User: The target is a nuclear transport factor 2 family protein from Luteococcus: MTGLEQEGAGEQQELVELNRRIGEAESAADRDFFEALLCEQFVMQRPTGRLDDRAALLDGLATGAVRRTEQVKVQTFGERRAVVTCLVTKWQETEGGATGPGADAACFHNLRVFIRDGHAAPWRLLAWLNEPHPTR

The starting nanobody, numbered sequentially along its chain: QVQLQESGGGSVQAGGSLRLSCVASGSISGIYEMDWYRQAPGKQRELVAGIDKFGSTGYGDFVKGRFTISRDNAKNTVYLQMDSLKPEDTAVYYCAAHVFTSDGGLEAYWGHGTQVTVSS

The two are predicted to dock like this:
Amino acid sequence: MTGLEQEGAGEQQELVELNRRIGEAESAADRDFFEALLCEQFVMQRPTGRLDDRAALLDGLATGAVRRTEQVKVQTFGERRAVVTCLVTKWQETEGGATGPGADAACFHNLRVFIRDGHAAPWRLLAWLNEPHPTR
Amino acid sequence: QVQLQESGGGSVQAGGSLRLSCVASGSISGIYEMDWYRQAPGKQRELVAGIDKFGSTGYGDFVKGRFTISRDNAKNTVYLQMDSLKPEDTAVYYCAAHVFTSDGGLEAYWGHGTQVTVSS
């Protein structure tokens, strides 16, 4: 075990937690979170193939869905770039609380590209691909 | 499978408003997203607005806050409220539904279109 491996593990855990927070922020329609996170040049491909920019994502936020983020995998490229993939299951929040995914759930592969100005700087989201996941 | 019927088109003077409706029928449980597209003569079809089954929306760049998409789940209907209409909004407006396939992809179904004409 070297110090580089421990630094990589802490960096990975930071990005894993950030990517889980993204799902929570989407479910909360947390505009302030995304305004801080998104790069000005941000681009997203939606599951339908539509390309959205920063303004489109911010303006499209809505509450009512519950999300579960799983299988978060992080790959870093130096200290300033990372690619994260994860699986997100979305379903409608039912009256009286969340009951877990049912037959109406939708599942998506996510690939997210993050950049930052240096080790101490916050990660920013540059690009996001959201693709339908085959059922499981 | 999924059938889509648009309504609410017509003629209006610049600055006016129209509300388009799209009713979905058939195998509607698999619908992930419903969109409005438009096509003017000699131009390519372009996205106007979309709303997914979870309420998230998206708009084409030219909309600039003038249009609002909404959904009434009880009626299986999606609406497009169009305000501050301009002559360049003149087009045939099409409803589309993106439906999950059994292998996890999305397939699009299209309505017949409804004409919107904005006169100066």
């Amino acid at each position: 075990m070297t110090g580089l491996e421990q630094e990589g593990a802490g960096e990975q855990q930071e990005l894993v937690e950030l990517n889980r927070r993204i799902g929570e922020a989407e479910s909360a329609a947390d505009r302030d979170f995304f305004e801080a996170l998104l790069c000005e040049q941000f681009v997203m491909q939606r599951p339908t193939g539509r390309l959205d920019d920063r303004a489109a994502l911010l303006d499209g936020l809505a509450t009512g869905a519950v999300r579960r983020t799983e299988q978060v995998k992080v790959q870093t490229f130096g200290e300033r770039r990372a690619v994260v993939t994860c699986l997100v299951t979305k379903w409608q929040e039912t009256e009286g609380g969340a009951t877990g995914p049912g037959a109406d759930a939708a599942c998506f592969h996510n690939l997210r590209v993050f950049i930052r100005d240096g080790h101490a700087a916050p990660w920013r989201l540059l690009a996001w691909l959201n693709e339908p996941h085959p059922t499981r | 499978q999924v059938q889509l019927q648009e309504s609410g088109g017509g003629s209006v003077q610049a600055g006016g408003s129209l509300r388009l409706s799209c009713v979905a029928s058939g195998s509607i449980s698999g619908i992930y997203e419903m969109d409005w597209y438009r096509q003017a003569p000699g131009k390519q079809r372009e996205l106007v607005a979309g709303i997914d089954k979870f309420g998230s929306t998206g708009y084409g760049d030219f909309v600039k806050g003038r249009f609002t998409i909404s959904r009434d789940n009880a009626k299986n209907t999606v609406y497009l409220q169009m305000d501050s209409l301009k002559p360049e909004d003149t087009a045939v407006y099409y409803c589309a539904a993106h439906v999950f396939t059994s292998d996890g992809g999305l397939e699009a179904y299209w309505g017949h279109g409804t004409q919107v004409t904005v006169s100066s």

Advisor: Every structure and outcome here is a computed prediction, not a laboratory measurement.

User: Claim: changing the binder's phenylalanine 54 to isoleucine, threonine 57 to serine and glycine 58 to serine leaves binding about equal. True or false?

Advisor: False; predicted binding is far worse, so the starting design remains the parent. In its CDR2 loop, Phe54 rests against the target's Ala65, Lys90, Trp91 and Ala106. Losing that ring may matter, but the variant has no reliable pose to inspect.

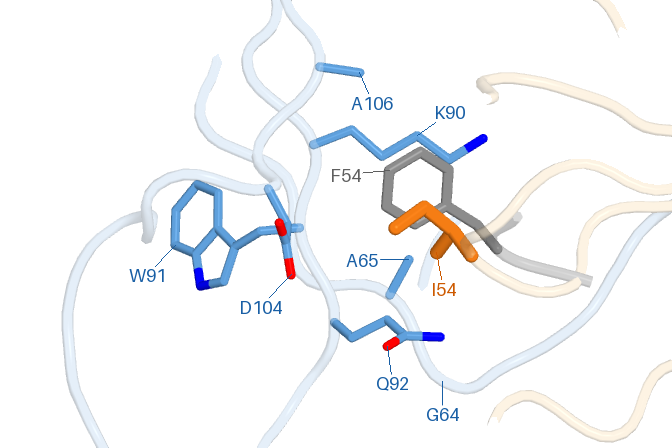
Phenylalanine 54 to isoleucine near target Ala65, Lys90 and Trp91, with the old side chain gray, the new orange and target residues blue. Throughout, dashed lines are the polar contacts of just the one model drawn; a bond that most other predictions lack is treated as absent in the text.

User: Do phenylalanine 54 to tyrosine, threonine 57 to proline and phenylalanine 100 to isoleucine make a weaker binder?

Advisor: Not weaker, just equivalent in the prediction, so the parent stays. Tyr54 keeps most of the ring's packing and hydrogen-bonds to the backbone of target Lys90. In CDR3, Ile100 still meets target Pro132 and trades Ala106 for Phe108. Similar side chains seem tolerated at both positions.

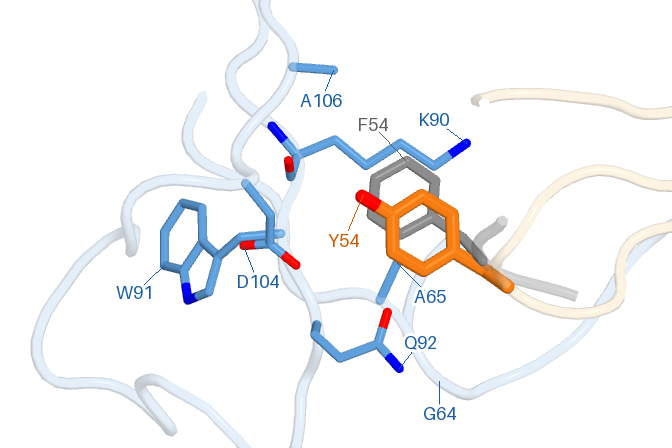
Phenylalanine 54 to tyrosine beside target Lys90, Trp91 and Gln92.

User: Are glycine 58 to serine and leucine 106 to methionine harmful or helpful to the complex?

Advisor: Helpful, as modelled, and this variant becomes the parent. Gly58 only grazes target Arg50, whereas serine's hydroxyl can reach it, forming a hydrogen bond. Met106 in CDR3 covers target Pro47, Thr48 and Pro132 as leucine does. The new bond may explain the gain, although neither substitution is isolated and binder Thr57 loses its backbone bond to target Gly60.

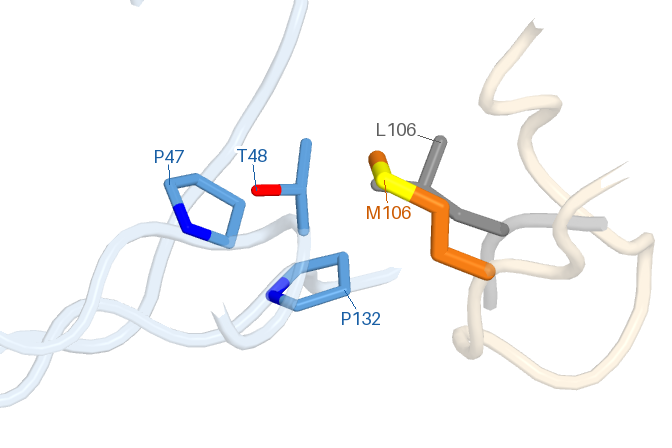
Leucine 106 to methionine beside target Pro47, Thr48 and Pro132.

User: Claim: the variant with histidine 98 to phenylalanine and aspartate 103 to serine binds about as well as the parent. True or false?

Advisor: True of the prediction, and neither is kept. Either ring at binder position 98 leans on target Thr48, and position 103 hardly reaches target Pro134. Binder Tyr32 gains a hydrogen bond to target Lys90 without evident benefit.

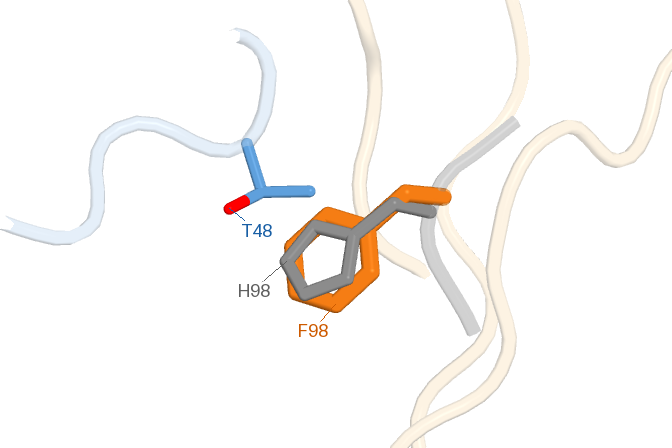
Histidine 98 to phenylalanine beside target Thr48.

User: I wonder whether lysine 53 to leucine, serine 56 to proline and phenylalanine 100 to arginine weaken binding.

Advisor: Yes, computed binding is much weaker, and the parent stands. Leu53 loses lysine's hydrogen bonds with target Gln92 and Asp104, and Pro56 loses serine's with target Gly60. Arg100 bonds to the backbone of target Ala105 but gives up packing against Phe108 and Pro132. Both polar and nonpolar losses probably contribute.

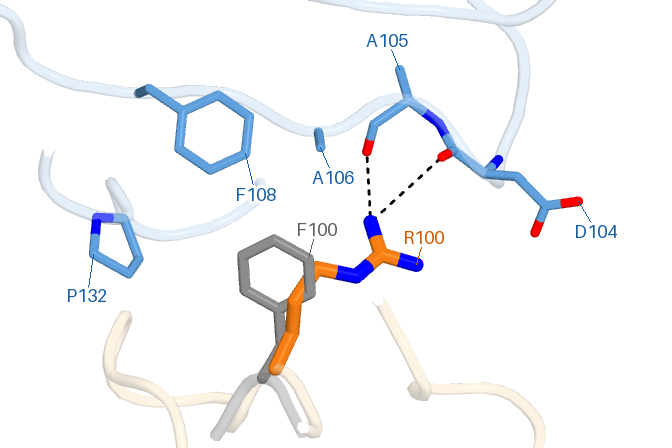
Phenylalanine 100 to arginine near target Ala105, Ala106, Phe108 and Pro132.

User: Do histidine 98 to phenylalanine, phenylalanine 100 to leucine and glycine 105 to arginine harm or help?

Advisor: They help predicted binding, and all are carried into the new parent. Phe98 stays against target Thr48, Leu100 keeps target Ala106 and Pro132 but leaves Phe108, and Arg105, like glycine, only brushes that proline. Binder Tyr32 bonds to target Lys90, but it also does so in the earlier, neutral Phe98 variant, so the contacts leave this gain unexplained.

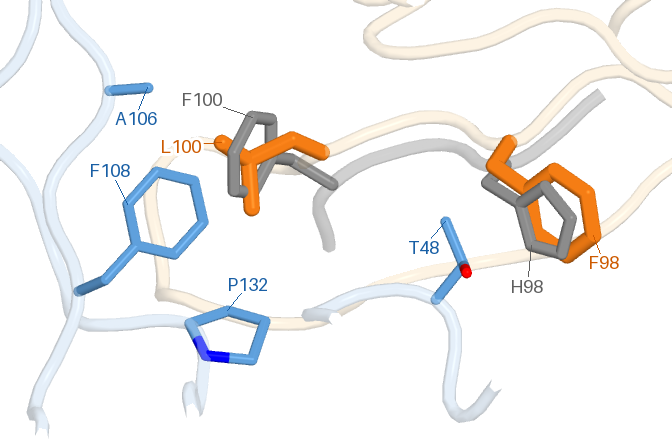
Phenylalanine 100 to leucine and histidine 98 to phenylalanine near target Thr48, Ala106 and Pro132.

User: Claim: isoleucine 28 to threonine with aspartate 103 to serine leaves binding about equal. True or false?

Advisor: True, as computed, so the parent is unchanged. Binder position 28, in CDR1, makes no lasting contact with either side chain, and position 103 remains at the fringe near target Pro134.

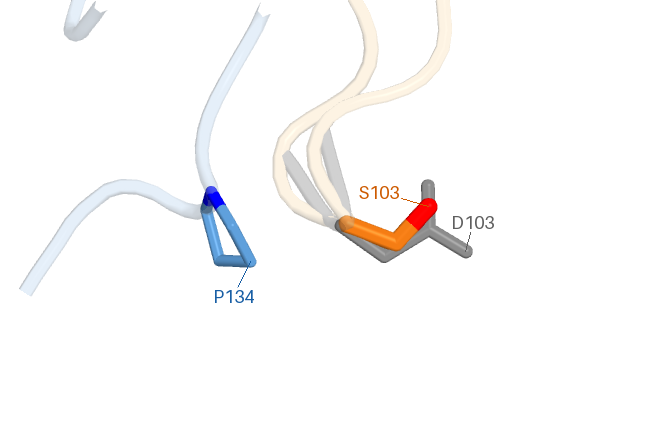
Aspartate 103 to serine near target Pro134.

User: Might threonine 57 to isoleucine and phenylalanine 98 to valine make a weaker binder?

Advisor: Yes, weaker in the prediction, and both are dropped. Position 57 makes little contact either way. Val98 still meets target Thr48, but binder Glu33 loses its packing there, and binder Asp35 and Tyr32 lose their links to target Arg50 and Lys90, respectively. A ring at 98 may support these residues better than the smaller valine.

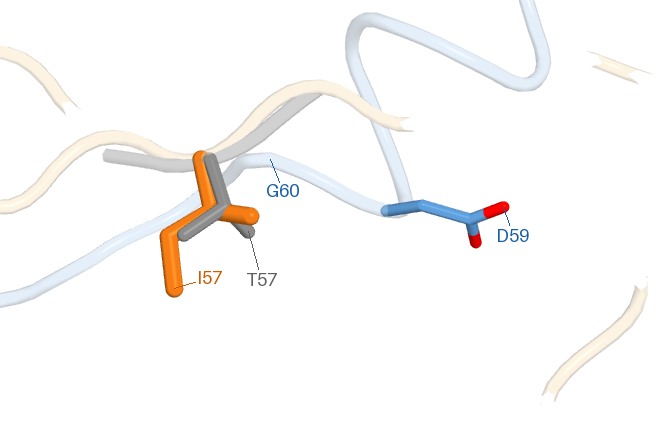
Threonine 57 to isoleucine near target Asp59 and Gly60.

User: Are phenylalanine 54 to leucine, glycine 55 to serine and leucine 100 to alanine harmful or helpful?

Advisor: Very harmful to modelled binding; the parent stays. Leu54 retains target Lys90, Trp91 and Gln92 but loses Ala65, while Ala100 retains target Pro132 but loses Ala106. Ser55 makes scant contact, and hydrogen bonds from binder Tyr32 and Ser56 disappear. The smaller side chains plausibly leave both patches underfilled.

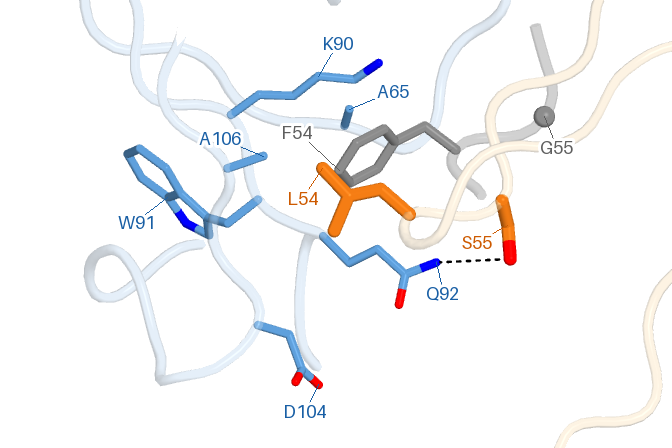
Phenylalanine 54 to leucine and glycine 55 to serine near target Ala65, Lys90 and Gln92.

User: Claim: a variant with phenylalanine 54 to threonine and serine 56 to threonine matches the parent. True or false?

Advisor: False; it is expected to bind far worse and is set aside. Thr54 keeps only Lys90 and Trp91 of the ring's target partners, and Thr56 bonds to target Lys90 instead of Gly60, while binder Tyr32 loses its bond to that lysine. A short polar side chain probably cannot replace a broad aromatic face.

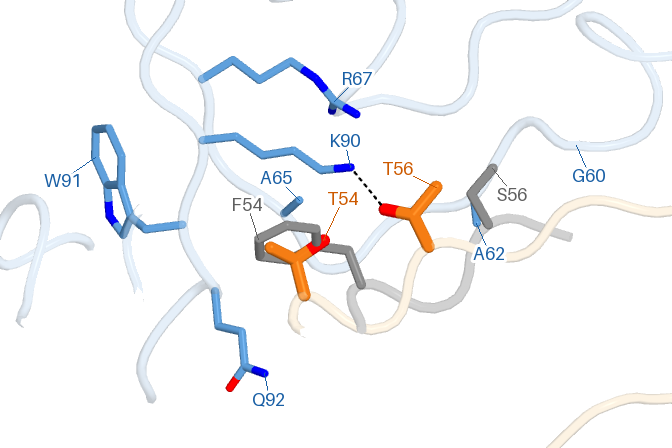
Phenylalanine 54 to threonine and serine 56 to threonine near target Gly60, Lys90 and Trp91.

User: Can you tell me if aspartate 35 to glutamine and serine 102 to leucine weaken binding?

Advisor: They leave predicted binding about the same, and the parent is retained. Gln35 exchanges a salt bridge with target Arg50 for a hydrogen bond to Thr48. Leu102 turns a glancing contact with target Thr135 into a bond between backbones. Gains and losses may cancel.

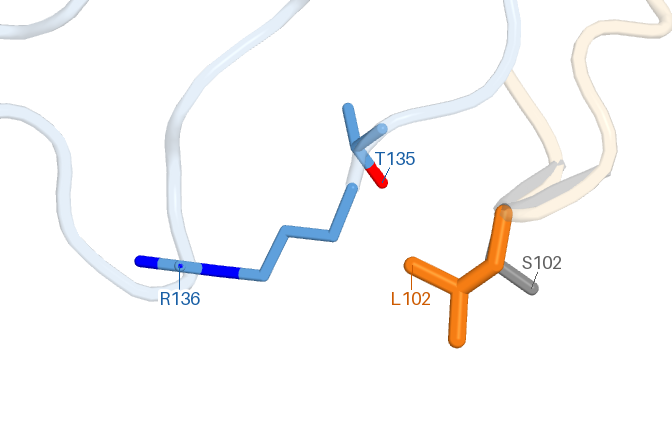
Serine 102 to leucine near target Thr135 and Arg136.

User: Is tyrosine 32 to lysine with threonine 57 to serine harmful or helpful?

Advisor: Severely harmful in the prediction, so neither is adopted. The parent's Tyr32, in CDR1, lies against target Phe108 and bonds to Lys90, while Thr57 is peripheral. Lysine would remove the ring and bring like charges together, though that is inference, since no dependable pose emerges.

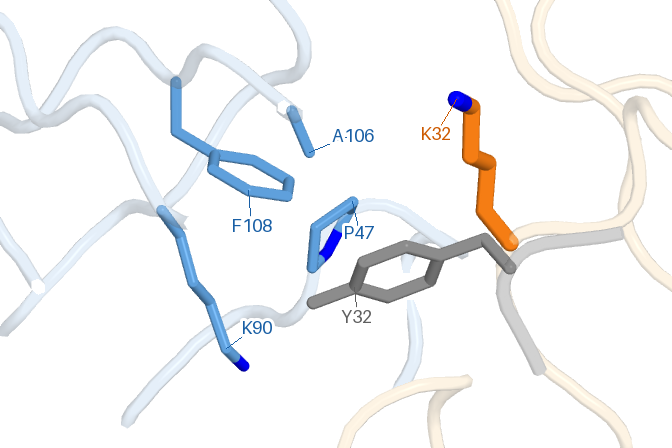
Tyrosine 32 to lysine near target Lys90 and Phe108.

User: Claim: tyrosine 32 to serine and phenylalanine 54 to serine leave binding about equal. True or false?

Advisor: False; computed binding is far worse, and the parent holds. The variant cannot be placed with confidence. Both rings flanking target Lys90 are gone, and serines are presumably too small to reproduce their packing.

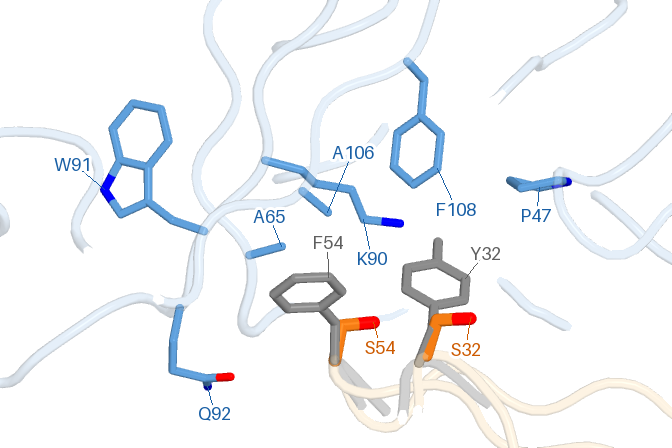
Phenylalanine 54 to serine and tyrosine 32 to serine, overlaid on the parent's pose near target Lys90, Trp91 and Phe108.

User: Would tyrosine 32 to asparagine, phenylalanine 54 to tryptophan and serine 56 to methionine give a weaker binder?

Advisor: Yes, weaker as modelled, so the parent remains. Trp54 packs broadly, leaving target Trp91 but reaching Ala106 and Phe108. However, Asn32 loses the bond to target Lys90 and scarcely meets Phe108, and Met56 has no hydroxyl for target Gly60. Those losses may outweigh anything the larger ring offers.

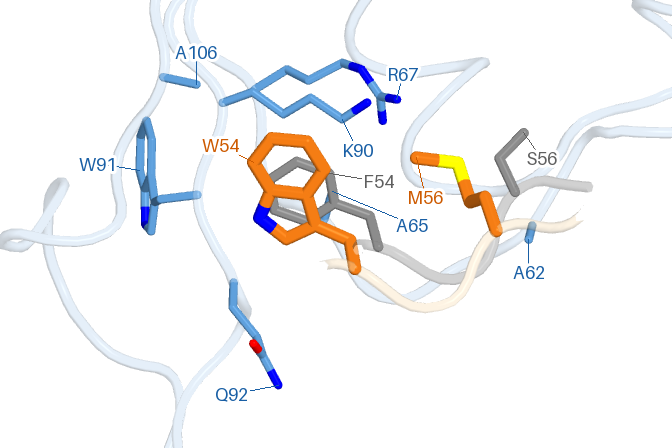
Phenylalanine 54 to tryptophan and serine 56 to methionine near target Ala65, Arg67 and Lys90.

User: Do glutamate 33 to arginine and serine 58 to aspartate harm or help?

Advisor: They harm predicted binding and are not kept. Arg33 still lies against target Thr48, but replaces a salt bridge to Arg50 with a nearby positive charge. Asp58 forms its own bridge to that target arginine, while binder Asp35 loses one. Charge repulsion is a likely contributor.

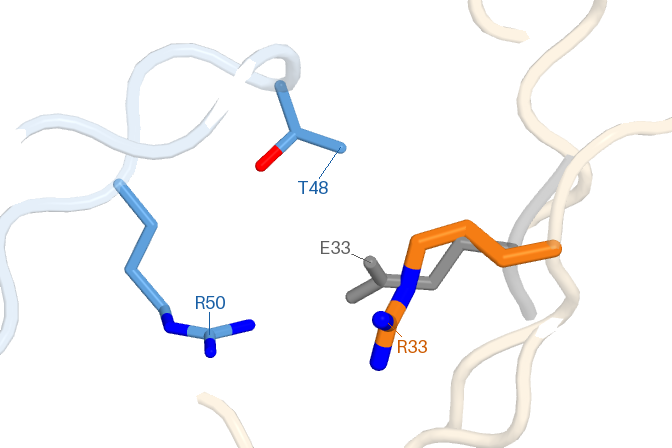
Glutamate 33 to arginine beside target Thr48 and Arg50.

User: Claim: aspartate 52 to serine, serine 58 to glutamate and methionine 106 to phenylalanine leave binding about equal. True or false?

Advisor: False; expected binding is far worse, and the parent stays. Serine cannot preserve Asp52's salt bridge to target Lys90. The bulkier Glu58 might be repelled by the target's own Asp52, a hydrogen-bond partner of binder Ser58, and rigid Phe106 might crowd target Pro47, Thr48 and Pro132. Without a trustworthy pose, these remain guesses.

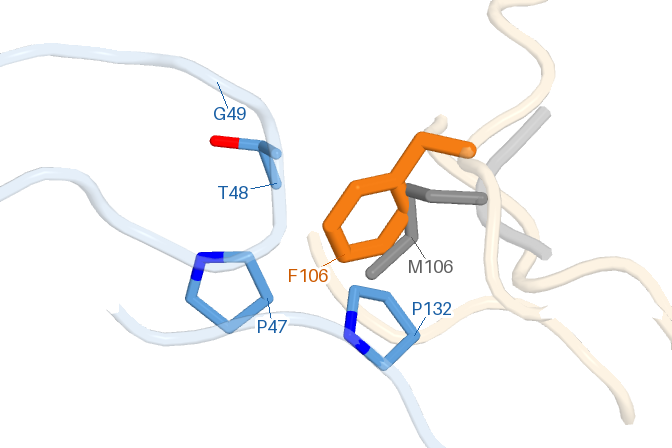
Methionine 106 to phenylalanine, overlaid on the parent's pose near target Pro47, Thr48 and Pro132.

User: Which design is best overall?

Advisor: The current parent, which has a confidently modelled interface and is predicted to bind far better than the start. It carries Ser58, Phe98, Leu100, Arg105 and Met106: QVQLQESGGGSVQAGGSLRLSCVASGSISGIYEMDWYRQAPGKQRELVAGIDKFGSTSYGDFVKGRFTISRDNAKNTVYLQMDSLKPEDTAVYYCAAFVLTSDGRMEAYWGHGTQVTVSS

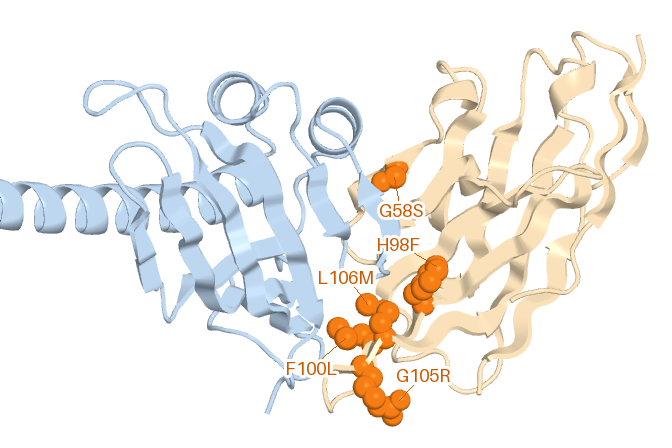
The final complex, target pale blue and binder pale orange, with side chains that differ from the start as orange spheres.

User: What does this target want from a binder?

Advisor: Around target Lys90, the predictions favor aromatic rings at binder positions 32 and 54 and an acid at 52. Facing target Arg50, they favor an acid at 33 and serine at 58, while serine at 56 suits the backbone of target Gly60. The target's Pro47, Thr48 and Pro132 surface appears to prefer a ring at 98 and substantial nonpolar side chains at 100 and 106.

Because the substitutions come in groups, these preferences are inferences. The predictions argue against removing the rings at 32 and 54, placing positive charge at 32, 33 or 100, shrinking 98 to valine or 100 to alanine, and giving up the polar contacts at 52, 53 and 56.